The binder covers the face of a β-sheet and a short adjoining helix on its target, a bacterial AtuA-like ferredoxin-fold domain-containing protein. The surface mixes aliphatic and aromatic side chains with polar ones.

Target sequence: MKIALSEIAYARSGDKGSQANIGLIAYNEKGYALLEKKLTLPLLLSYFSPLNPNQIIRYDLPNLLAFNIILKGVLKGGASECLSLDSQGKSLGQALLNLELELTEDERKEASSYKETK

Starting design, a helical minibinder of 65 residues: PSLPERILEEKFKALEILAEIVGKGLIMLEQGKEPEEIIEELKKMGYKEILEEYGDENLKFLKQQ

Modelled complex:
């Protein structure tokens, strides 16, 4: 079944010069493991292709159950595109949370539950 | 159901600092600095503790190729 990342994770985005960064925090260890396996660089490149990034880099932070996703070359030309996203109430973090993964019913149930990590 | 807001804020603060480190490291790579020099510069900037906790995995891009 198709599941939006918002069902299994939190996200916030920021920018540094011509780069955008997205912090993505899984609700639990099961969600982190699913994201590590399924949220691949080819998938991210395809999803963010309208922004024409020069490169996407994914950094894994297992101790935080989290990822830093860096989109290079997406803030070219200044804040014009960012203002468009802001005026629609959307950000890159919110855009990432709308990405859909194909999960089984068991995977969705396990990943969407908040639990403290051991 | 969600993580307590305080814990979530602390995690996002850590992610933001790590993203700063990656950004500065990539700029130094573009300037032709060696990976070991880049790590030492980042430590001098005050990132020593977070690099010791998380840096090996987040700095692997410095050692590619």
């Amino acid at each position: 079944m198709k599941i939006a990342l918002s069902e299994i994770a939190y996200a916030r985005s920021g920018d540094k010069g011509s780069q955008a960064n997205i912090g993505l925090i899984a609700y639990n260890e099961k969600g982190y493991a699913l994201l590590e396996k399924k949220l691949t660089l080819p998938l991210l490149l395809s999803y963010f292709s309208p922004l024409n990034p020069n490169q996407i880099i994914r950094y894994d932070l297992p101790n935080l159950l989290a990822f830093n996703i860096i989109l290079k070359g997406v803030l070219k030309g200044g804040a014009s595109e960012c203002l468009s996203l802001d005026s629609q109430g959307k950000s890159l973090g919110q855009a990432l949370l709308n990405l859909e993964l194909e999960l089984t019913e068991d995977e969705r149930k396990e990943a969407s539950s908040y639990k403290e990590t051991k | 159901p969600s993580l307590p807001e305080r814990i979530l804020e602390e995690k996002f603060k850590a992610l933001e600092i790590l993203a700063e480190i990656v950004g500065k490291g990539l700029i130094m790579l573009e300037q032709g600095k060696e990976p070991e020099e880049i790590i030492e510069e980042l430590k001098k900037m005050g990132y020593k503790e977070i690099l010791e906790e998380y840096g090996d995995e987040n700095l692997k891009f410095l050692k590619q190729q």

All structures and outcomes here come from computed predictions, not from measurements.

At the start, the binder's first helix lays F12 and L15 over target G23 and I25, while its third helix meets the target between Y59 and L64. Mutations always refer to the binder, and each variant is made from, and compared with, the best design so far.

## Variant 1

What does Y54H do in the third helix?

Prediction: It is neutral, and the starting design stays. Binder Y54 rests against target N63 and L64. The smaller histidine keeps L64 and hydrogen-bonds to N63, while binder L15 loses touch with target L64, so gain and loss may cancel.

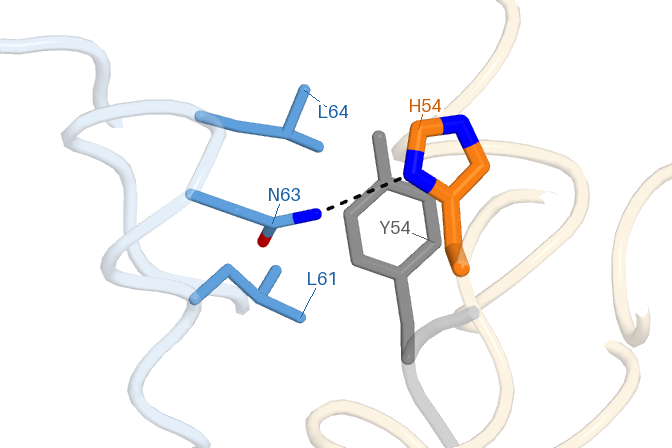
Y54H beside target L61, N63 and L64, with the old side chain gray, the new one orange and target residues blue. Here and below, any dashes link polar atoms that lie close in one sampled model; the text follows the consensus of the predictions, so the two can differ.

## Variant 2

How does P4F + G23E fare in the first helix?

Prediction: It ranks about level and is not kept. Phenylalanine reaches target Y10, where proline had no steady contact, and binder K11 picks up target L64. Glutamate at binder position 23 only grazes target Q19, as glycine did. The added contacts bring no evident advantage.

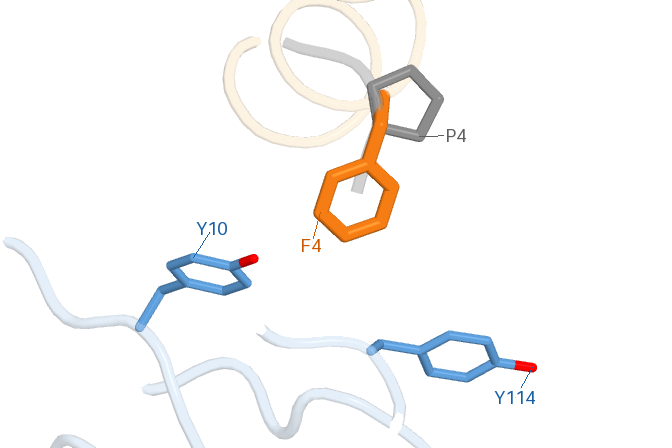
P4F near target Y10 and Y114.

## Variant 3

What happens with L15F, in the middle of the first helix?

Prediction: It is strongly deleterious. Binder L15 sits among target G23, I25, L61, L64, A66 and N68, with a backbone hydrogen bond to N68. With phenylalanine, the binder cannot be placed reliably. The site probably needs leucine's shape as well as its hydrophobicity, and leucine stays.

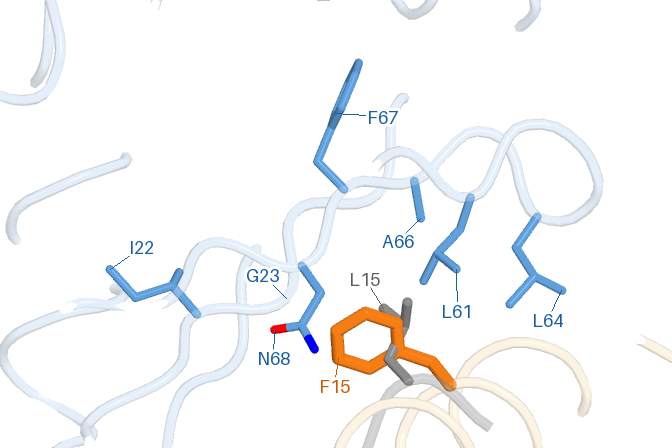
L15F among target G23, L61, L64, A66 and N68.

## Variant 4

What comes of P4F + V22A + N58F, spanning the first and third helices?

Prediction: The combination ranks far higher and becomes the best design so far. Binder F4 meets target Y10 and E116, A22 keeps valine's contact with target Y59, and position 58 shifts from target L61 to Y59. Binder K11 also gains target L64, binder F61 gains target I57, and binder E57 hydrogen-bonds to target N63.

Trimming position 22 may make room for an aromatic ring against target Y59, but no single mutation can be credited.

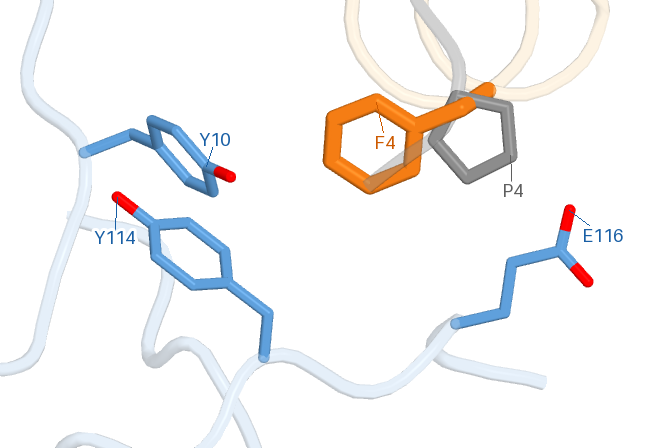
P4F with target Y10, Y114 and E116.

## Variant 5

Does G23E matter on its own?

Prediction: It is neutral, so glycine remains. The first-helix glutamate now lies against target Q19, which glycine only brushes, but it forms no hydrogen bond there. Such a polar contact may offer little over staying in water.

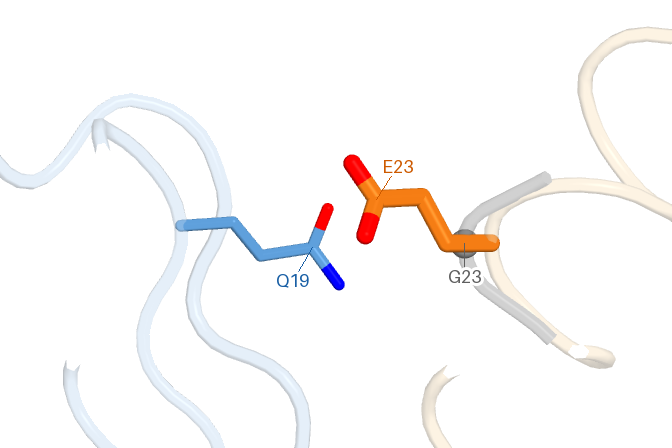
G23E next to target Q19.

## Variant 6

How does the first helix respond to L8K + A19S?

Prediction: The pair ranks lower and is dropped. Binder L8 touches target Y10 and I25, whereas lysine keeps only Y10. Serine, like alanine, sits against target N21. Lost hydrophobic contact is a plausible cause, though a hydroxyl with no hydrogen bond to the target could also contribute.

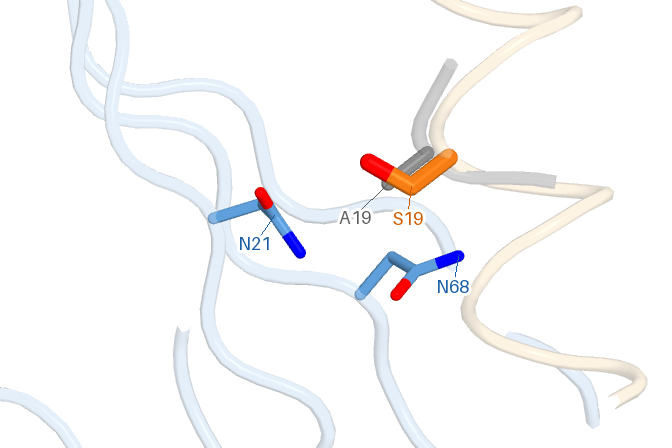
A19S beside target N21 and N68.

## Variant 7

What does Y54H do now that the binder carries F4, A22 and F58?

Prediction: Here it is beneficial, and it joins the best design so far. Both tyrosine and histidine lean on target L64, so the contacts do not explain the gain. The same mutation is neutral in the starting design, which suggests that its value depends on the rest of the binder.

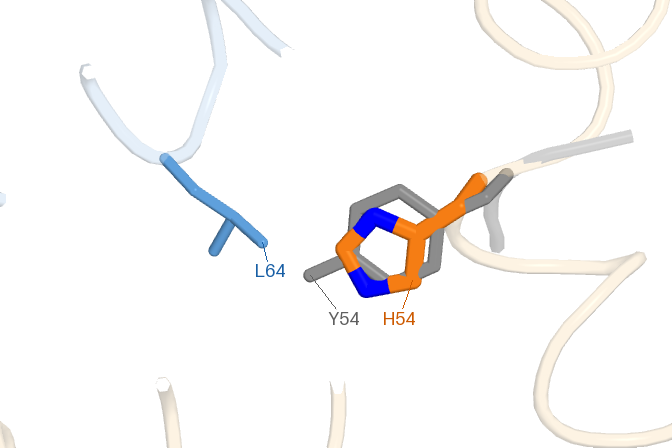
Y54H against target L64.

## Variant 8

Where does K11R + L26A + H54W rank?

Prediction: Far lower, and none is kept. Arginine preserves lysine's contact with target I25 and its hydrogen bond to the target L64 backbone. Alanine scarcely reaches target I57, which binder L26 covers, while tryptophan spreads over target L61, N63 and L64.

Binder A19 gains target N68, but binder L18 and E57 both lose target L61, and E57 also loses target P62. The bulky tryptophan may displace its neighbours, though its effect is not isolated.

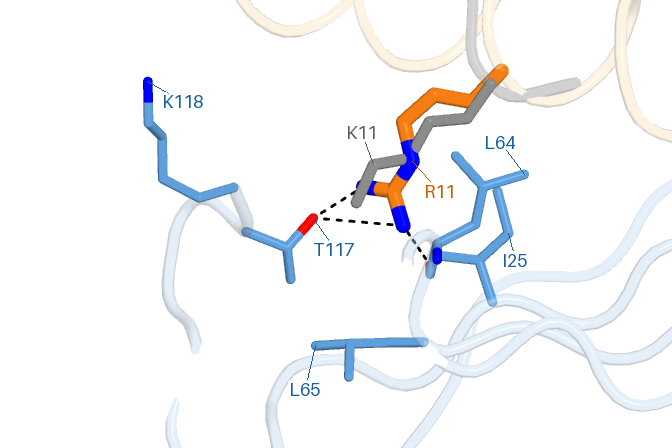
K11R near target I25, L64, T117 and K118.

## Variant 9

What is the effect of L18F in the first helix?

Prediction: It is strongly deleterious and is set aside. Leucine touches target L61 alone, while phenylalanine reaches Y59 and L64 too. Binder L15, however, loses target L64. The ring may crowd an already close fit, so reaching more residues need not help.

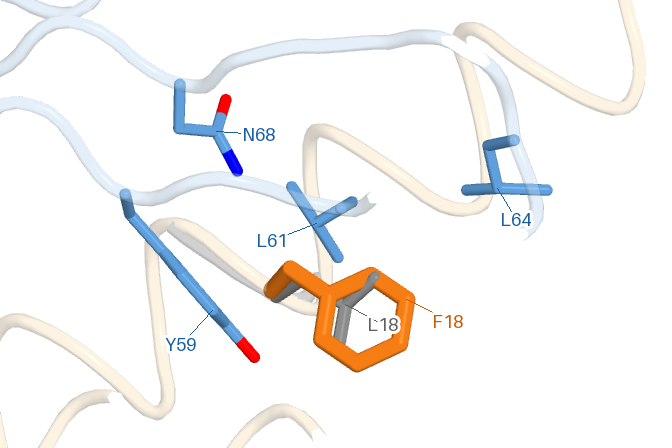
L18F among target Y59, L61, L64 and N68.

## Variant 10

What follows from F12M + H54N + E57W?

Prediction: The variant ranks far lower, has no dependable modelled position on the target, and is discarded. It replaces the ring spanning target Y10, A11, R12, G23 and I25, the histidine on target L64, and the glutamate that hydrogen-bonds to target N63. Any of these losses could be responsible.

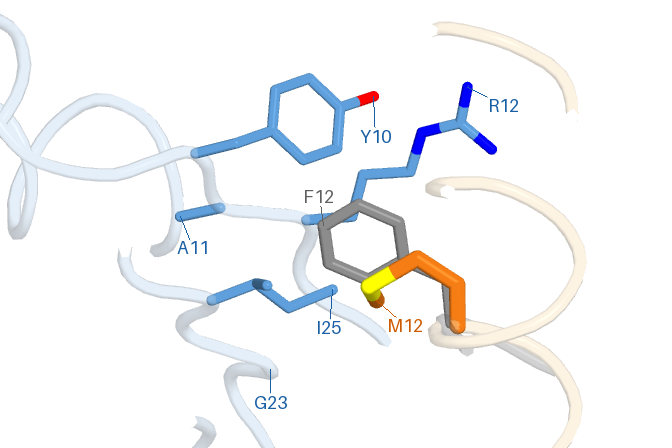
F12M over target Y10, A11, R12, G23 and I25.

## Variant 11

How does L8I + L15D compare?

Prediction: It is strongly deleterious, and both first-helix leucines stay. No convincing complex emerges. Aspartate would put a charge among target I25, L61 and L64, where shedding water is costly. That seems the likelier cause, although isoleucine could also alter the fit against target Y10 and I25.

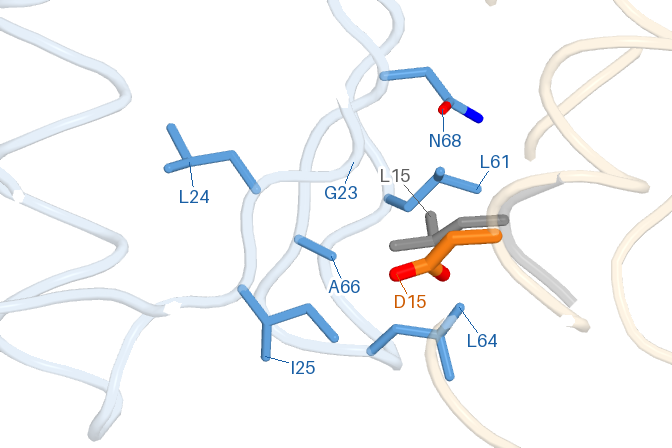
L15D, with the variant laid onto the earlier design's pose, near target G23, I25, L61, L64 and A66.

## Variant 12

What about L15I + L18V, which keeps both positions aliphatic?

Prediction: It ranks far lower and is not adopted. Binder I15 touches target G23, I25, A66 and N68, but loses L61, L64 and the backbone hydrogen bond to N68. Binder V18 touches target Y59 and L61. Binder A22, H54 and E57 lose target Y59, L64 and L61, respectively. Side chains that branch next to the backbone apparently fail, as a pair, to reproduce the leucines' fit.

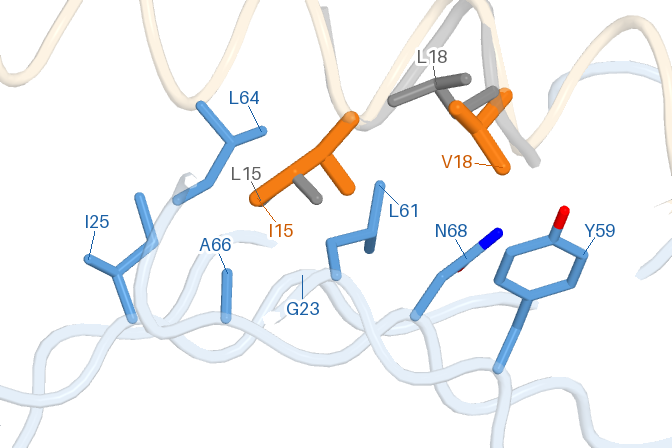
L15I + L18V facing target G23, I25, Y59, L61, L64 and N68.

## Variant 13

What happens with L15R alone?

Prediction: It is strongly deleterious, and leucine is retained. The binder's placement becomes uncertain. A long, charged side chain seems ill suited to the largely nonpolar site around target I25, L61 and A66, consistent with a need for both leucine's shape and its chemistry.

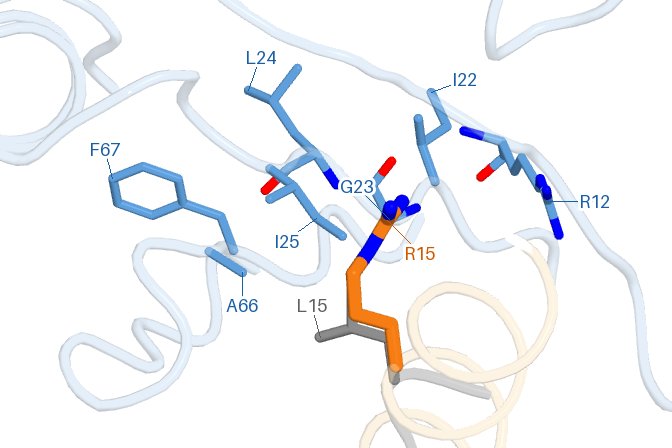
L15R, with the variant overlaid on the earlier design's pose, near target R12, G23, I25 and A66.

## Variant 14

How does E9V + F58I turn out?

Prediction: It ranks far lower and is left behind. Valine removes the first helix's salt bridge to target R12 and finds no stable partner. In the third helix, isoleucine still meets target Y59. Binder L8 loses target I25, and binder L26 loses target I57. The missing charge pair, the missing ring or both could explain the fall.

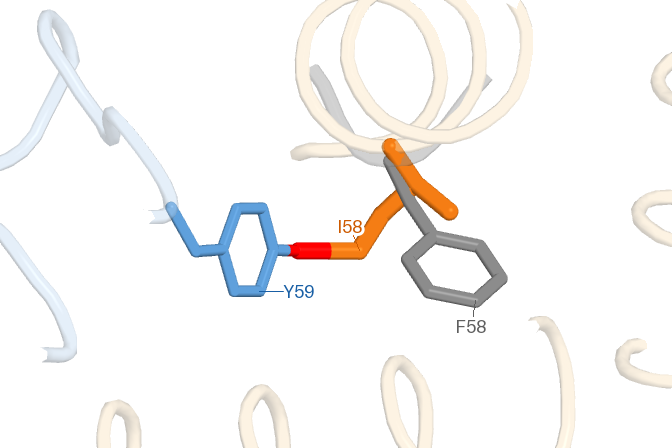
F58I beside target Y59.

## Variant 15

Does the charge reversal K63E make a difference?

Prediction: It is neutral, and lysine stays. Near the end of the third helix, neither side chain makes lasting contact with the target, which probably explains the indifference.

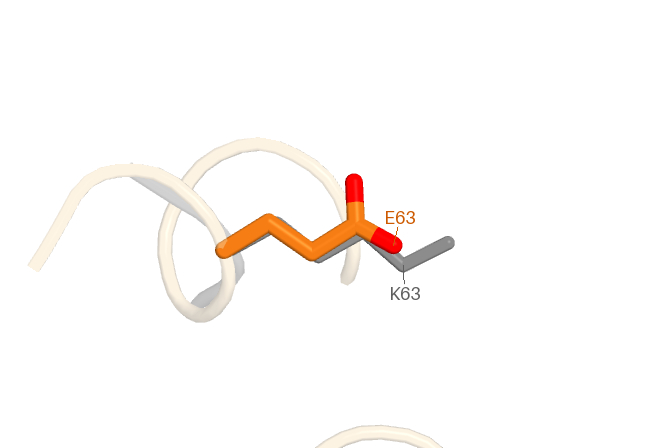
K63E, with no target residue close enough to be drawn.

## Variant 16

What does A19Q + E57V bring?

Prediction: It is strongly deleterious and is not carried forward. Glutamine keeps target N21 and adds a hydrogen bond to N68. Binder E57 lies along target L61, P62 and N63, bonding to both the backbone and side chain of N63, whereas valine retains only L61. Binder H54 gains a bond to target N63, and binder L26 loses target I57.

The new bonds may not repay the loss of glutamate's, or glutamine may be too large for its place.

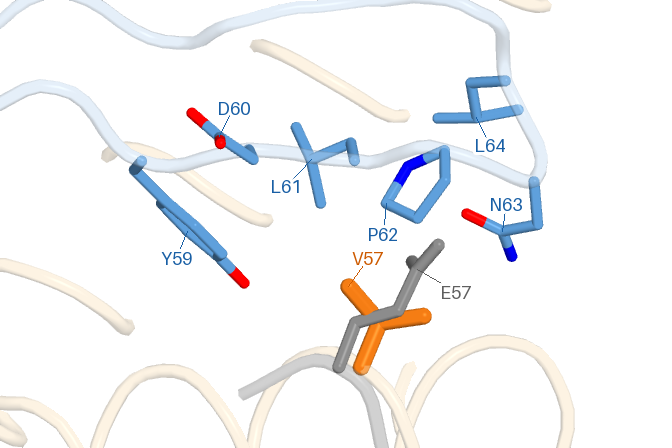
E57V near target L61, P62, N63 and L64.

## Variant 17

What is the result of F4L + I7K, early in the first helix?

Prediction: The pair ranks higher and becomes the best design so far. Binder position 4 leaves target Y10 for K115 and T117 in the target's C-terminal loop. Binder K7 also meets target T117, where isoleucine had no steady partner, and binder K11 gains a hydrogen bond to the target K118 backbone. Engaging this tail may explain the benefit, which belongs to the two mutations together.

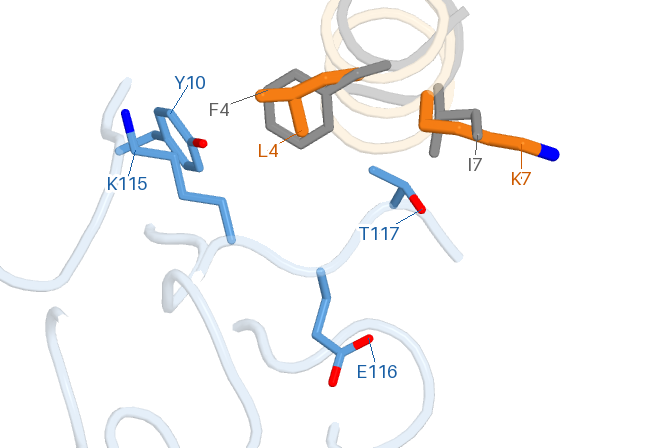
F4L + I7K with target Y10, K115, E116 and T117.

## Variant 18

How does F12Q + L26V + F58L fare?

Prediction: It ranks far lower and is not kept. Glutamine hydrogen-bonds to the target G23 backbone but gives up phenylalanine's contacts with target Y10 and A11. Valine loses target I57, and leucine only skims target Y59. Binder L4 and K7 lose their tail contacts, although binder L4 gains target Y114 and binder L15 gains packing against target N68. Thinner hydrophobic cover at several sites is a plausible reason.

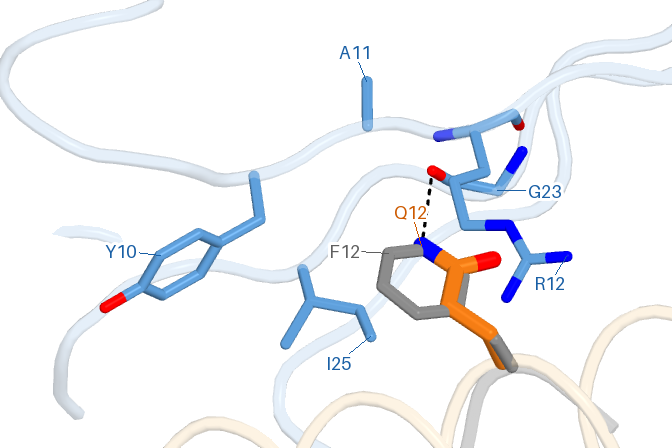
F12Q over target Y10, A11, R12, G23 and I25.

## What does this target want from a binder?

The best design overall is variant 17, which ranks far above the start and has a confidently modelled interface. Relative to the start, it carries P4L + I7K + V22A + Y54H + N58F.

Final sequence: PSLLERKLEEKFKALEILAEIAGKGLIMLEQGKEPEEIIEELKKMGYKEILEEHGDEFLKFLKQQ

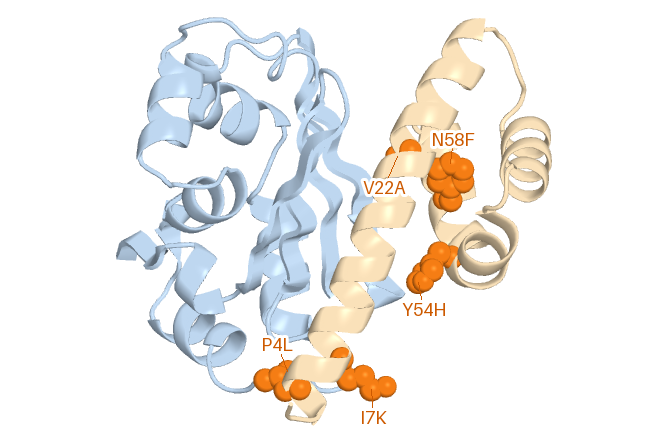
The final complex, with the target pale blue, the binder pale orange and side chains that differ from the start as orange spheres.

The predictions favor a closely fitted hydrophobic centre. Single mutations argue most directly for leucine at binder position 15, over target G23, I25, L61, L64 and A66, and for leucine over phenylalanine at position 18, on target L61. Combined mutations suggest keeping binder F12 on the sheet, L8 on target Y10 and I25, and L26 on target I57. Around target Y59, the favored arrangement is a small binder A22 with aromatic F58 and F61.

Around that centre, the predictions favor binder H54 on target L64 in this setting, and binder L4 with K7 along the target's tail. They also support keeping binder E9 paired with target R12, binder E57 bonded to target N63, and binder K11 bonded to the target backbone, though none of these three is tested alone.

They disfavor charge or an aromatic ring at binder position 15, extra bulk at 18, and β-branched residues at both together. Glutamate at binder position 23 or 63 offers no predicted gain, and a new contact is not expected to help when it disrupts the central fit.